The target was endoribonuclease YbeY from an unclassified Candidatus Peregrinibacteria bacterium: MLYFNFINETNRKVQKSNLMQLVDKTYVVMKSYVDKKLKGLDGQFDCIIVDDKTIHKINKEHRHKDKPTDVITFAYLEVTDWETVEEGLVVGDIFISIDTAERQAKEKGHSLKREIEILFVHGVLHALGFDHNNDEEEAEMEGWAKKILD

The starting design was an 86-residue minibinder: NIRIKQAISFFRKVVKESGDKESKKMYDEINAQFQREAKNSPLTKEQIKQHIKSLKALYEKLKKIHPDSKVLFLASILLLVPNLSL

The predicted pose of the binder on its target:
């Protein structure tokens, strides 16, 4: 089973119910992959909504990049000590800048809600071990994202 | 409290890798207290705050020994998220 935790550190309203449904759909669409990756254990994803100032600070301090970004994902699977996991684990913490998401939504011509959903799904896939280091990996990741978002 | 337990597990890996006796003693005390408190009930808000404080102290000690440890860094992120929701 996949679980969802939501933290909004801004004064902006963000609906969490759609993000919870996307976590549920990730499990439905990718069940065999998720069960294999989590060794049949339960996994949790955290979505943390922040402003540009906060995500810039996280990006600079924790990823050594001195610029704002739209989403930062911290993935825990690769370094997990599976012998210590009894009930489940946090798979990833997904920080999304609402300020950057709003600008990107306007540029792309869709709602802020939709942009947050897109960014979150990409964060979930990153936490599950997908990457975009080359065209093949990016195409696979985008294929899953399309199925989850649709 | 799956996050605190997971952070303790990550600290265990770094302490073991370090070989540092003082860090091992700090870890053992923290882990023993967590096991006692979590045995029959979810941790209280005060217990969570105490664990975050103790683990941050251990983090600062281990950071001097292993400043580039990815595992230690991710343990600090696991502790960051509960702070935001306090």

The binder met the target through helices 1 and 4. Helix 1 lay against target V79, T84, L89 and V90 and formed salt bridges with nearby acidic residues, while helix 4 covered target H62, F74, Y76 and V79. Nothing was measured experimentally; all structures and binding effects were computed. Each variant was built on and compared with the working design, the best sequence up to that point.

Carrying F to M at position 10 and I to L at position 77, the first variant was predicted to bind more weakly and was dropped. In helix 1, binder F10 had rested on target Y76 and V79, whereas methionine reached only V79. In helix 4, leucine kept the contact of I77 with target F74 but lost H62. Either loss of packing could have contributed.

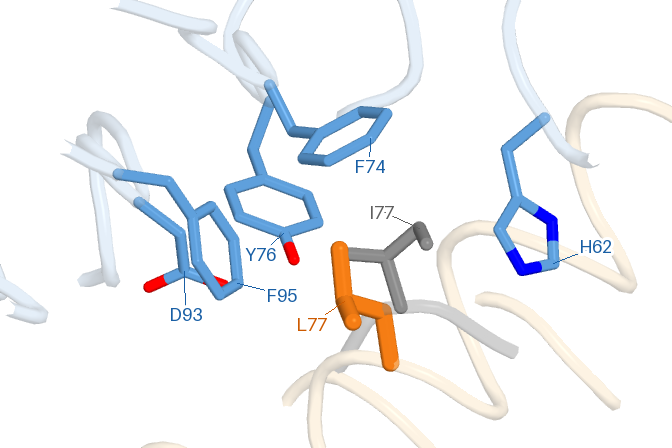
I to L at position 77, with the old side chain in gray, the new one in orange, and target residues including H62, F74 and Y76 in blue. Dashes in these pictures mark polar contacts in a single prediction; only those that persist from model to model count as bonds in the text.

When S to L at position 9 and F to P at position 10 were introduced, the predicted verdict was severe impairment. Leucine could not keep the serine's hydrogen bond to target T84, and proline left target Y76 and only grazed V79. Proline also lacks a backbone amide hydrogen and may have disturbed helix 1.

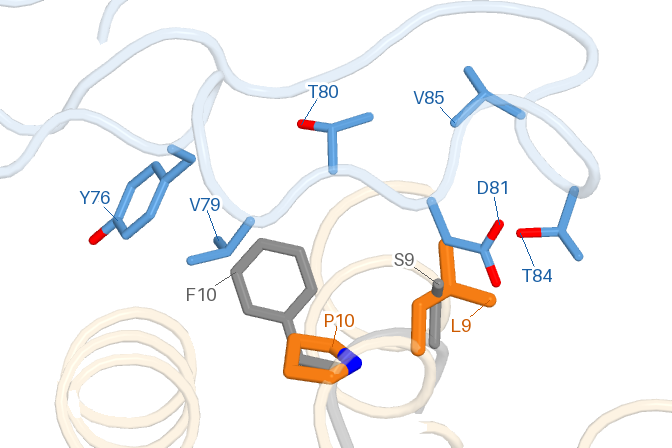
S to L at position 9 and F to P at position 10, near target Y76, V79 and T84.

H to F at position 51 with I to P at position 77 was flagged for a large predicted affinity loss. Position 51, in helix 3, had no lasting target contact before or after. Proline at 77 retained target F74 but not H62, and plausibly strained helix 4, although an effect of binder F51 on the fold could not be excluded.

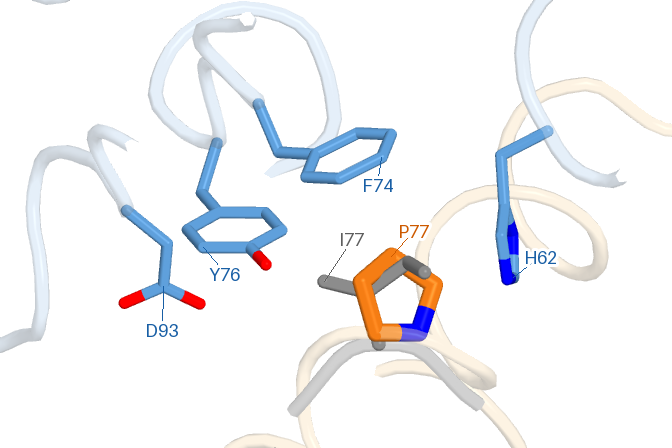
I to P at position 77, beside target H62, F74 and Y76.

With F to W at position 10 and L to I at position 74, the binder was expected to be much weaker. Tryptophan kept target Y76 and V79 and added T80, while isoleucine lost the leucine's contact with target F74. Binder K13 and V71 both lost interactions with target V79, suggesting that the larger ring or the altered branching fitted poorly there.

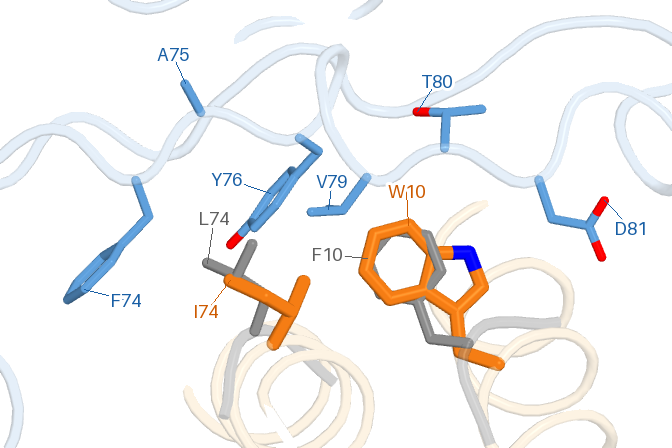
F to W at position 10 and L to I at position 74, with target F74, Y76, V79 and T80.

Introducing L to K at position 74 and V to R at position 81 impaired modelled binding. Lysine hydrogen-bonded to the backbone of target A75 but gave up F74 and V79. Arginine kept the valine's contact with target D93, reached I7 and I48, and formed a salt bridge with D46. The cost of placing charges against nonpolar surfaces may have outweighed these additions.

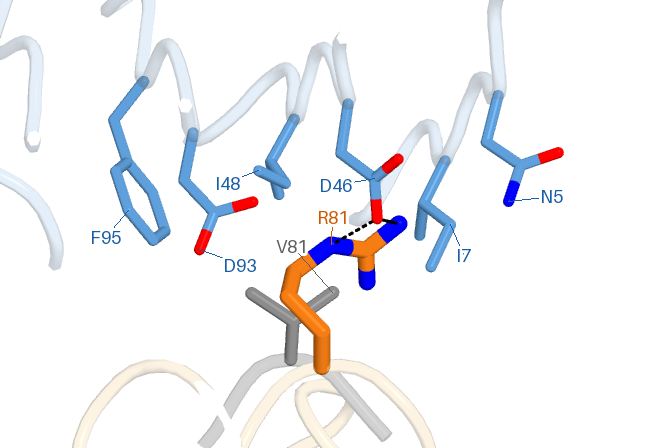
V to R at position 81, among target I7, D46, I48 and D93.

For F to Y at position 73 with L to H at position 74, the prediction flagged an affinity loss. Tyrosine stayed on target H62 and F74, and the new side chains hydrogen-bonded to the target backbone at H62 and A75, respectively. However, histidine lost target F74, and binder K13 lost its bond to the target V79 backbone. The new polar contacts apparently did not compensate.

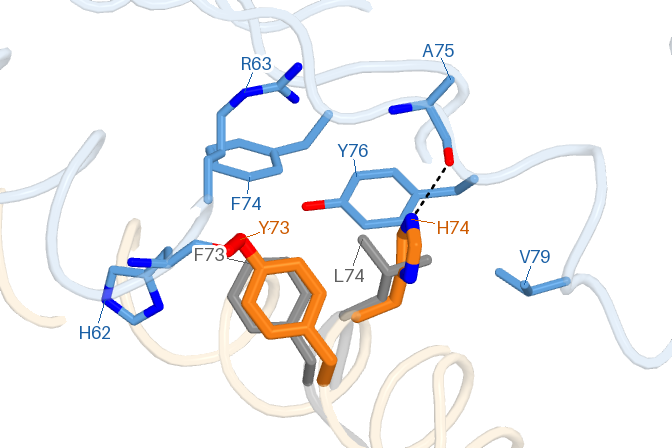
F to Y at position 73 and L to H at position 74, near target H62, F74, A75 and Y76.

Carrying Q to N at position 6 and F to L at position 73, the binder was predicted to be far weaker. The shorter asparagine preserved the glutamine's contact with target L89 and its hydrogen bond to the V90 backbone, but no longer packed against V90. Leucine held target H62 and lost F74. Binder R3 also stopped packing against target V90, so poorer coverage of that valine may have mattered.

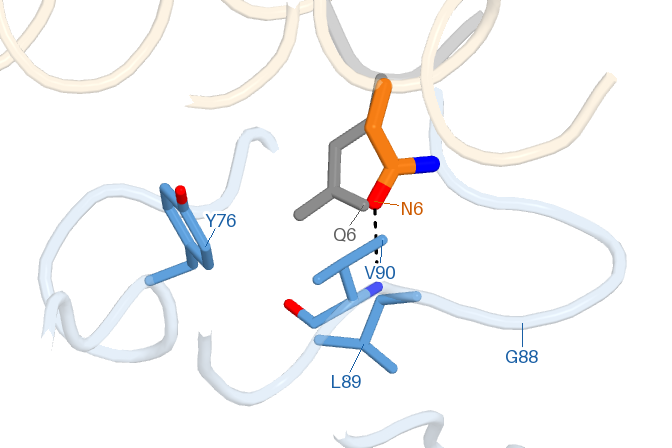
Q to N at position 6, beside target G88, L89 and V90.

When N to S at position 1 and K to Q at position 13 were introduced, the computed verdict was improvement. Position 1 made no stable target contact in either form, and glutamine, in helix 1, bonded to the target V79 backbone just as lysine had. The contacts did not explain the gain. This variant became the working design.

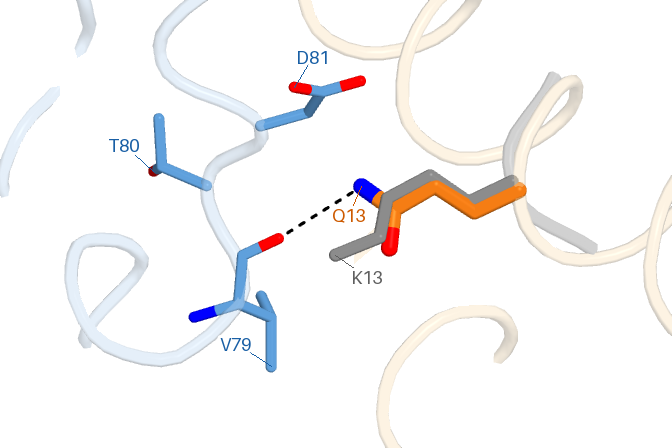
K to Q at position 13, with target V79, T80 and D81.

V to T at position 71 with L to Y at position 74 was flagged for a predicted drop in affinity. Threonine only brushed target V79, on which valine had rested. Tyrosine kept the leucine's partners, target F74, Y76 and V79, and hydrogen-bonded to E78. Elsewhere, packing against target V90 and D93 diminished, perhaps because the bulkier ring shifted the binder.

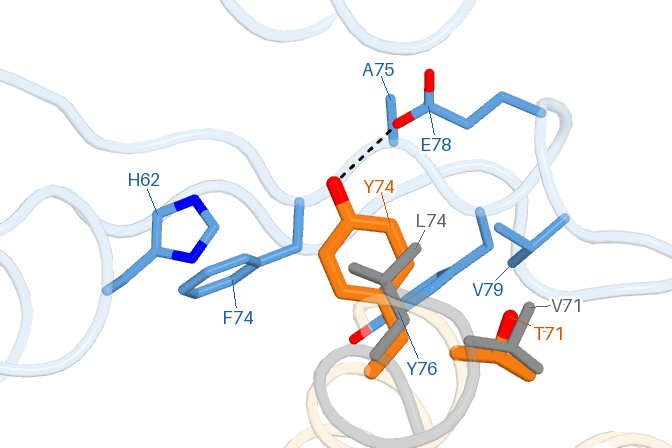
V to T at position 71 and L to Y at position 74, near target F74, Y76, E78 and V79.

With V to T at position 71 and L to K at position 84, the binder was expected to bind about as well as the working design, which was retained. Threonine again loosened contact with target V79, and lysine scarcely reached target E9, the leucine's partner. Neither contact appeared essential.

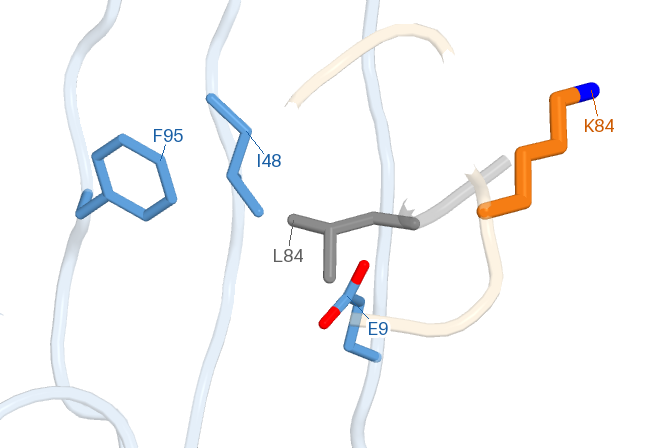
L to K at position 84, with target E9, I48 and F95.

Introducing S to F at position 76 and L to K at position 84 left modelled binding essentially unchanged. Serine had skimmed target H62 and leucine had lain against target E9, but neither replacement engaged the target consistently. Both positions seemed peripheral.

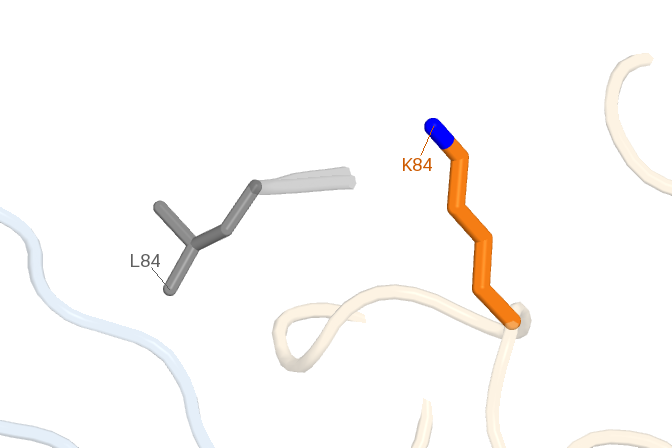
L to K at position 84, with the old binder laid onto the new pose and no target residue close enough to draw.

F to E at position 73 with S to Q at position 85 was flagged as making little difference to predicted affinity. Glutamate stayed against target H62 but lost the phenylalanine's contact with target F74. Farther along helix 4, the longer glutamine settled onto target I7, which serine had only grazed. A loss and a gain may have cancelled, or both may have been minor.

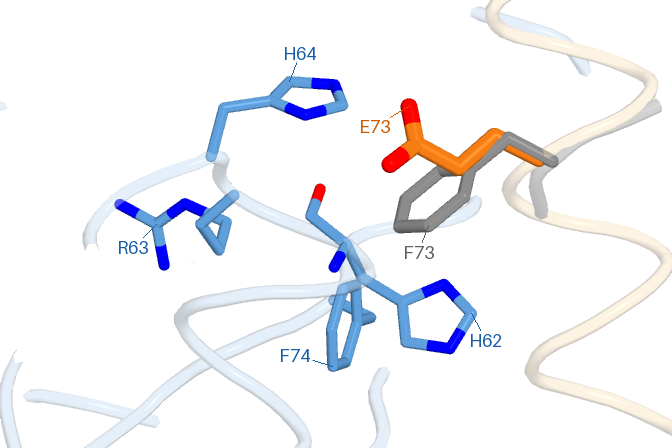
F to E at position 73, near target H62, R63, H64 and F74.

Carrying Q to K at position 33 and L to K at position 84, the binder was predicted to be much like the working design. Position 33, in helix 2, had no regular target partner either way. At position 84, packing against target E9 gave way to a faint contact with target N5, again suggesting a tolerant position.

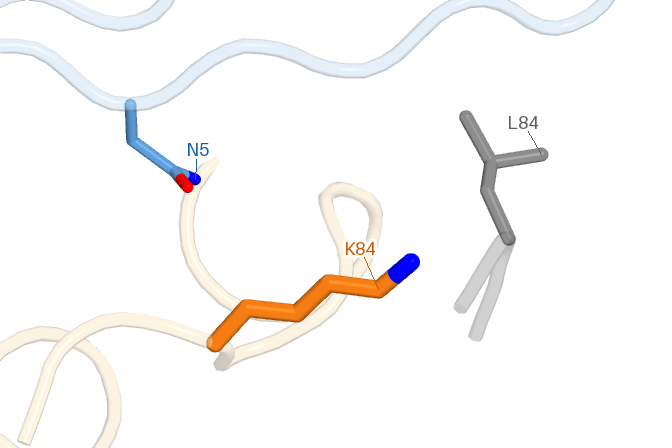
L to K at position 84, beside target N5, with the old binder laid onto the new pose.

When Q to R at position 13 and K to R at position 70 were introduced, the computed verdict was impairment. Arginine at 13 preserved the hydrogen bond to the target V79 backbone. In helix 4, binder K70 had formed a salt bridge with target E78 and leaned on V79, whereas arginine held neither despite having the same charge. That loss was a plausible cause, although restoring a positive charge at position 13 could also have contributed.

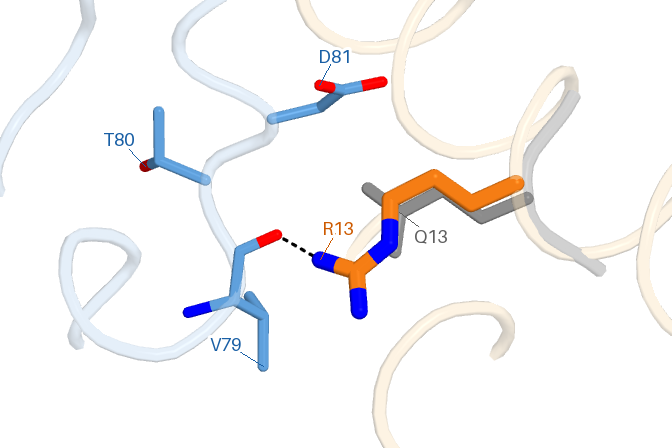
Q to R at position 13, with target V79, T80 and D81.

V to T at position 71 with P to L at position 82 was flagged for a predicted affinity gain, and this variant became the working design. Threonine once more made only slight contact with target V79, and position 82 had no lasting target partner before or after. The neighbouring binder V81, however, now reached target F95. Removing a proline may have let the end of helix 4 sit better against the target. The earlier variants with T71 had not improved, which fitted this reading, but neither edit was tested alone.

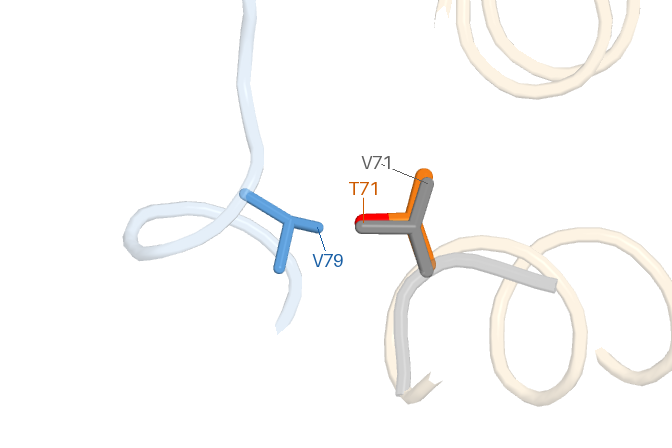
V to T at position 71, beside target V79.

With F to L at position 10 and S to Y at position 85, the binder was expected to be about as strong as the working design, and the edits were not kept. The smaller leucine retained target V79 but lost Y76. Tyrosine turned the serine's glancing contact with target I7 into packing and added a hydrogen bond to target D46, possibly offsetting the loss in helix 1.

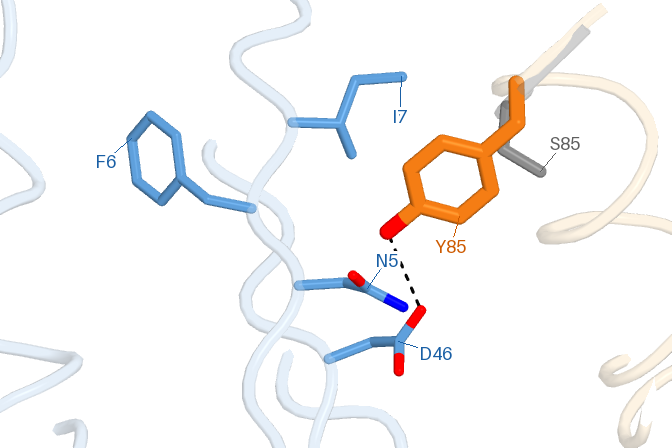
S to Y at position 85, near target N5, F6, I7 and D46.

Introducing K to F at position 70 and F to Y at position 73 produced no clear change in modelled binding. Phenylalanine could not keep the salt bridge to target E78 and only skimmed H62 and V79, while tyrosine maintained the aromatic packing against target H62 and F74. The salt bridge therefore seemed dispensable in this setting, so its loss alone might not account for the earlier result with arginine at position 70.

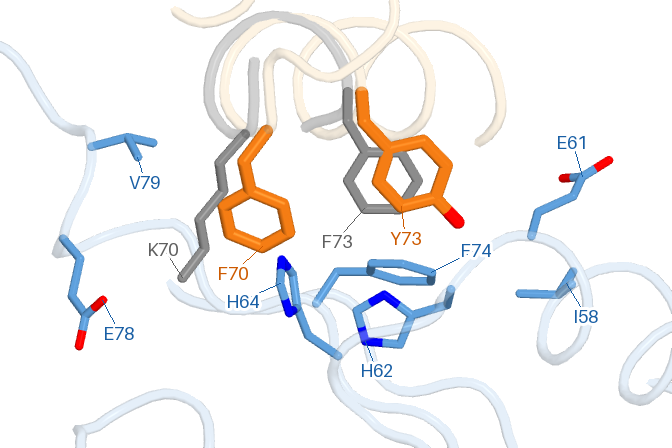
K to F at position 70 and F to Y at position 73, near target H62, F74, E78 and V79.

The best design overall carried N to S at position 1, K to Q at position 13, V to T at position 71 and P to L at position 82. It was predicted to bind far better than the starting design, with a confidently modelled interface. Its sequence was: SIRIKQAISFFRQVVKESGDKESKKMYDEINAQFQREAKNSPLTKEQIKQHIKSLKALYEKLKKIHPDSKTLFLASILLLVLNLSL

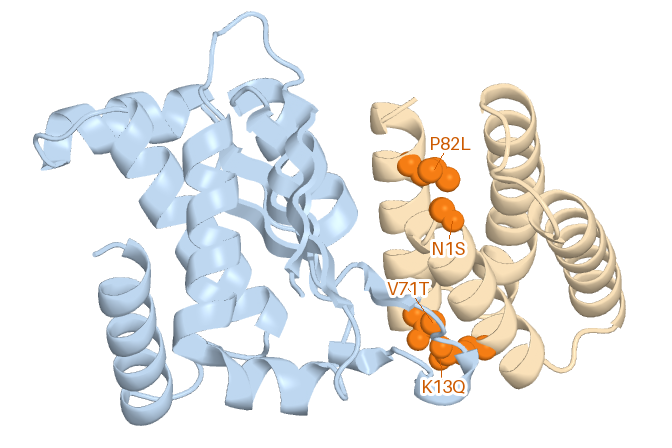
The final complex, with the target in pale blue, the binder in pale orange, and side chains that differ from the starting design as orange spheres.

Overall, the predictions favored well-fitted nonpolar side chains over target F74, Y76 and V79, supplied by binder F10, L74, I77 and L78. Every variant that replaced L74, whether with isoleucine, lysine, histidine or tyrosine, fared worse, as did both that replaced I77, and none that replaced F10 improved. Because edits always came in pairs, these preferences remained inferences. The favored design also kept Q6, long enough to cover target L89 and V90, a neutral Q13 bonded to the target V79 backbone, and a compact V81 against target I48, D93 and F95. Salt bridges from binder R3, K5 and R12 bordered this surface but were not tested.

Binder positions 70, 71, 73, 76, 84 and 85 accepted at least some substitutions. The predictions argued against proline in either contacting helix and favored the variant that removed it from position 82. They also argued against trading the nonpolar fit at position 74 for additional hydrogen bonds.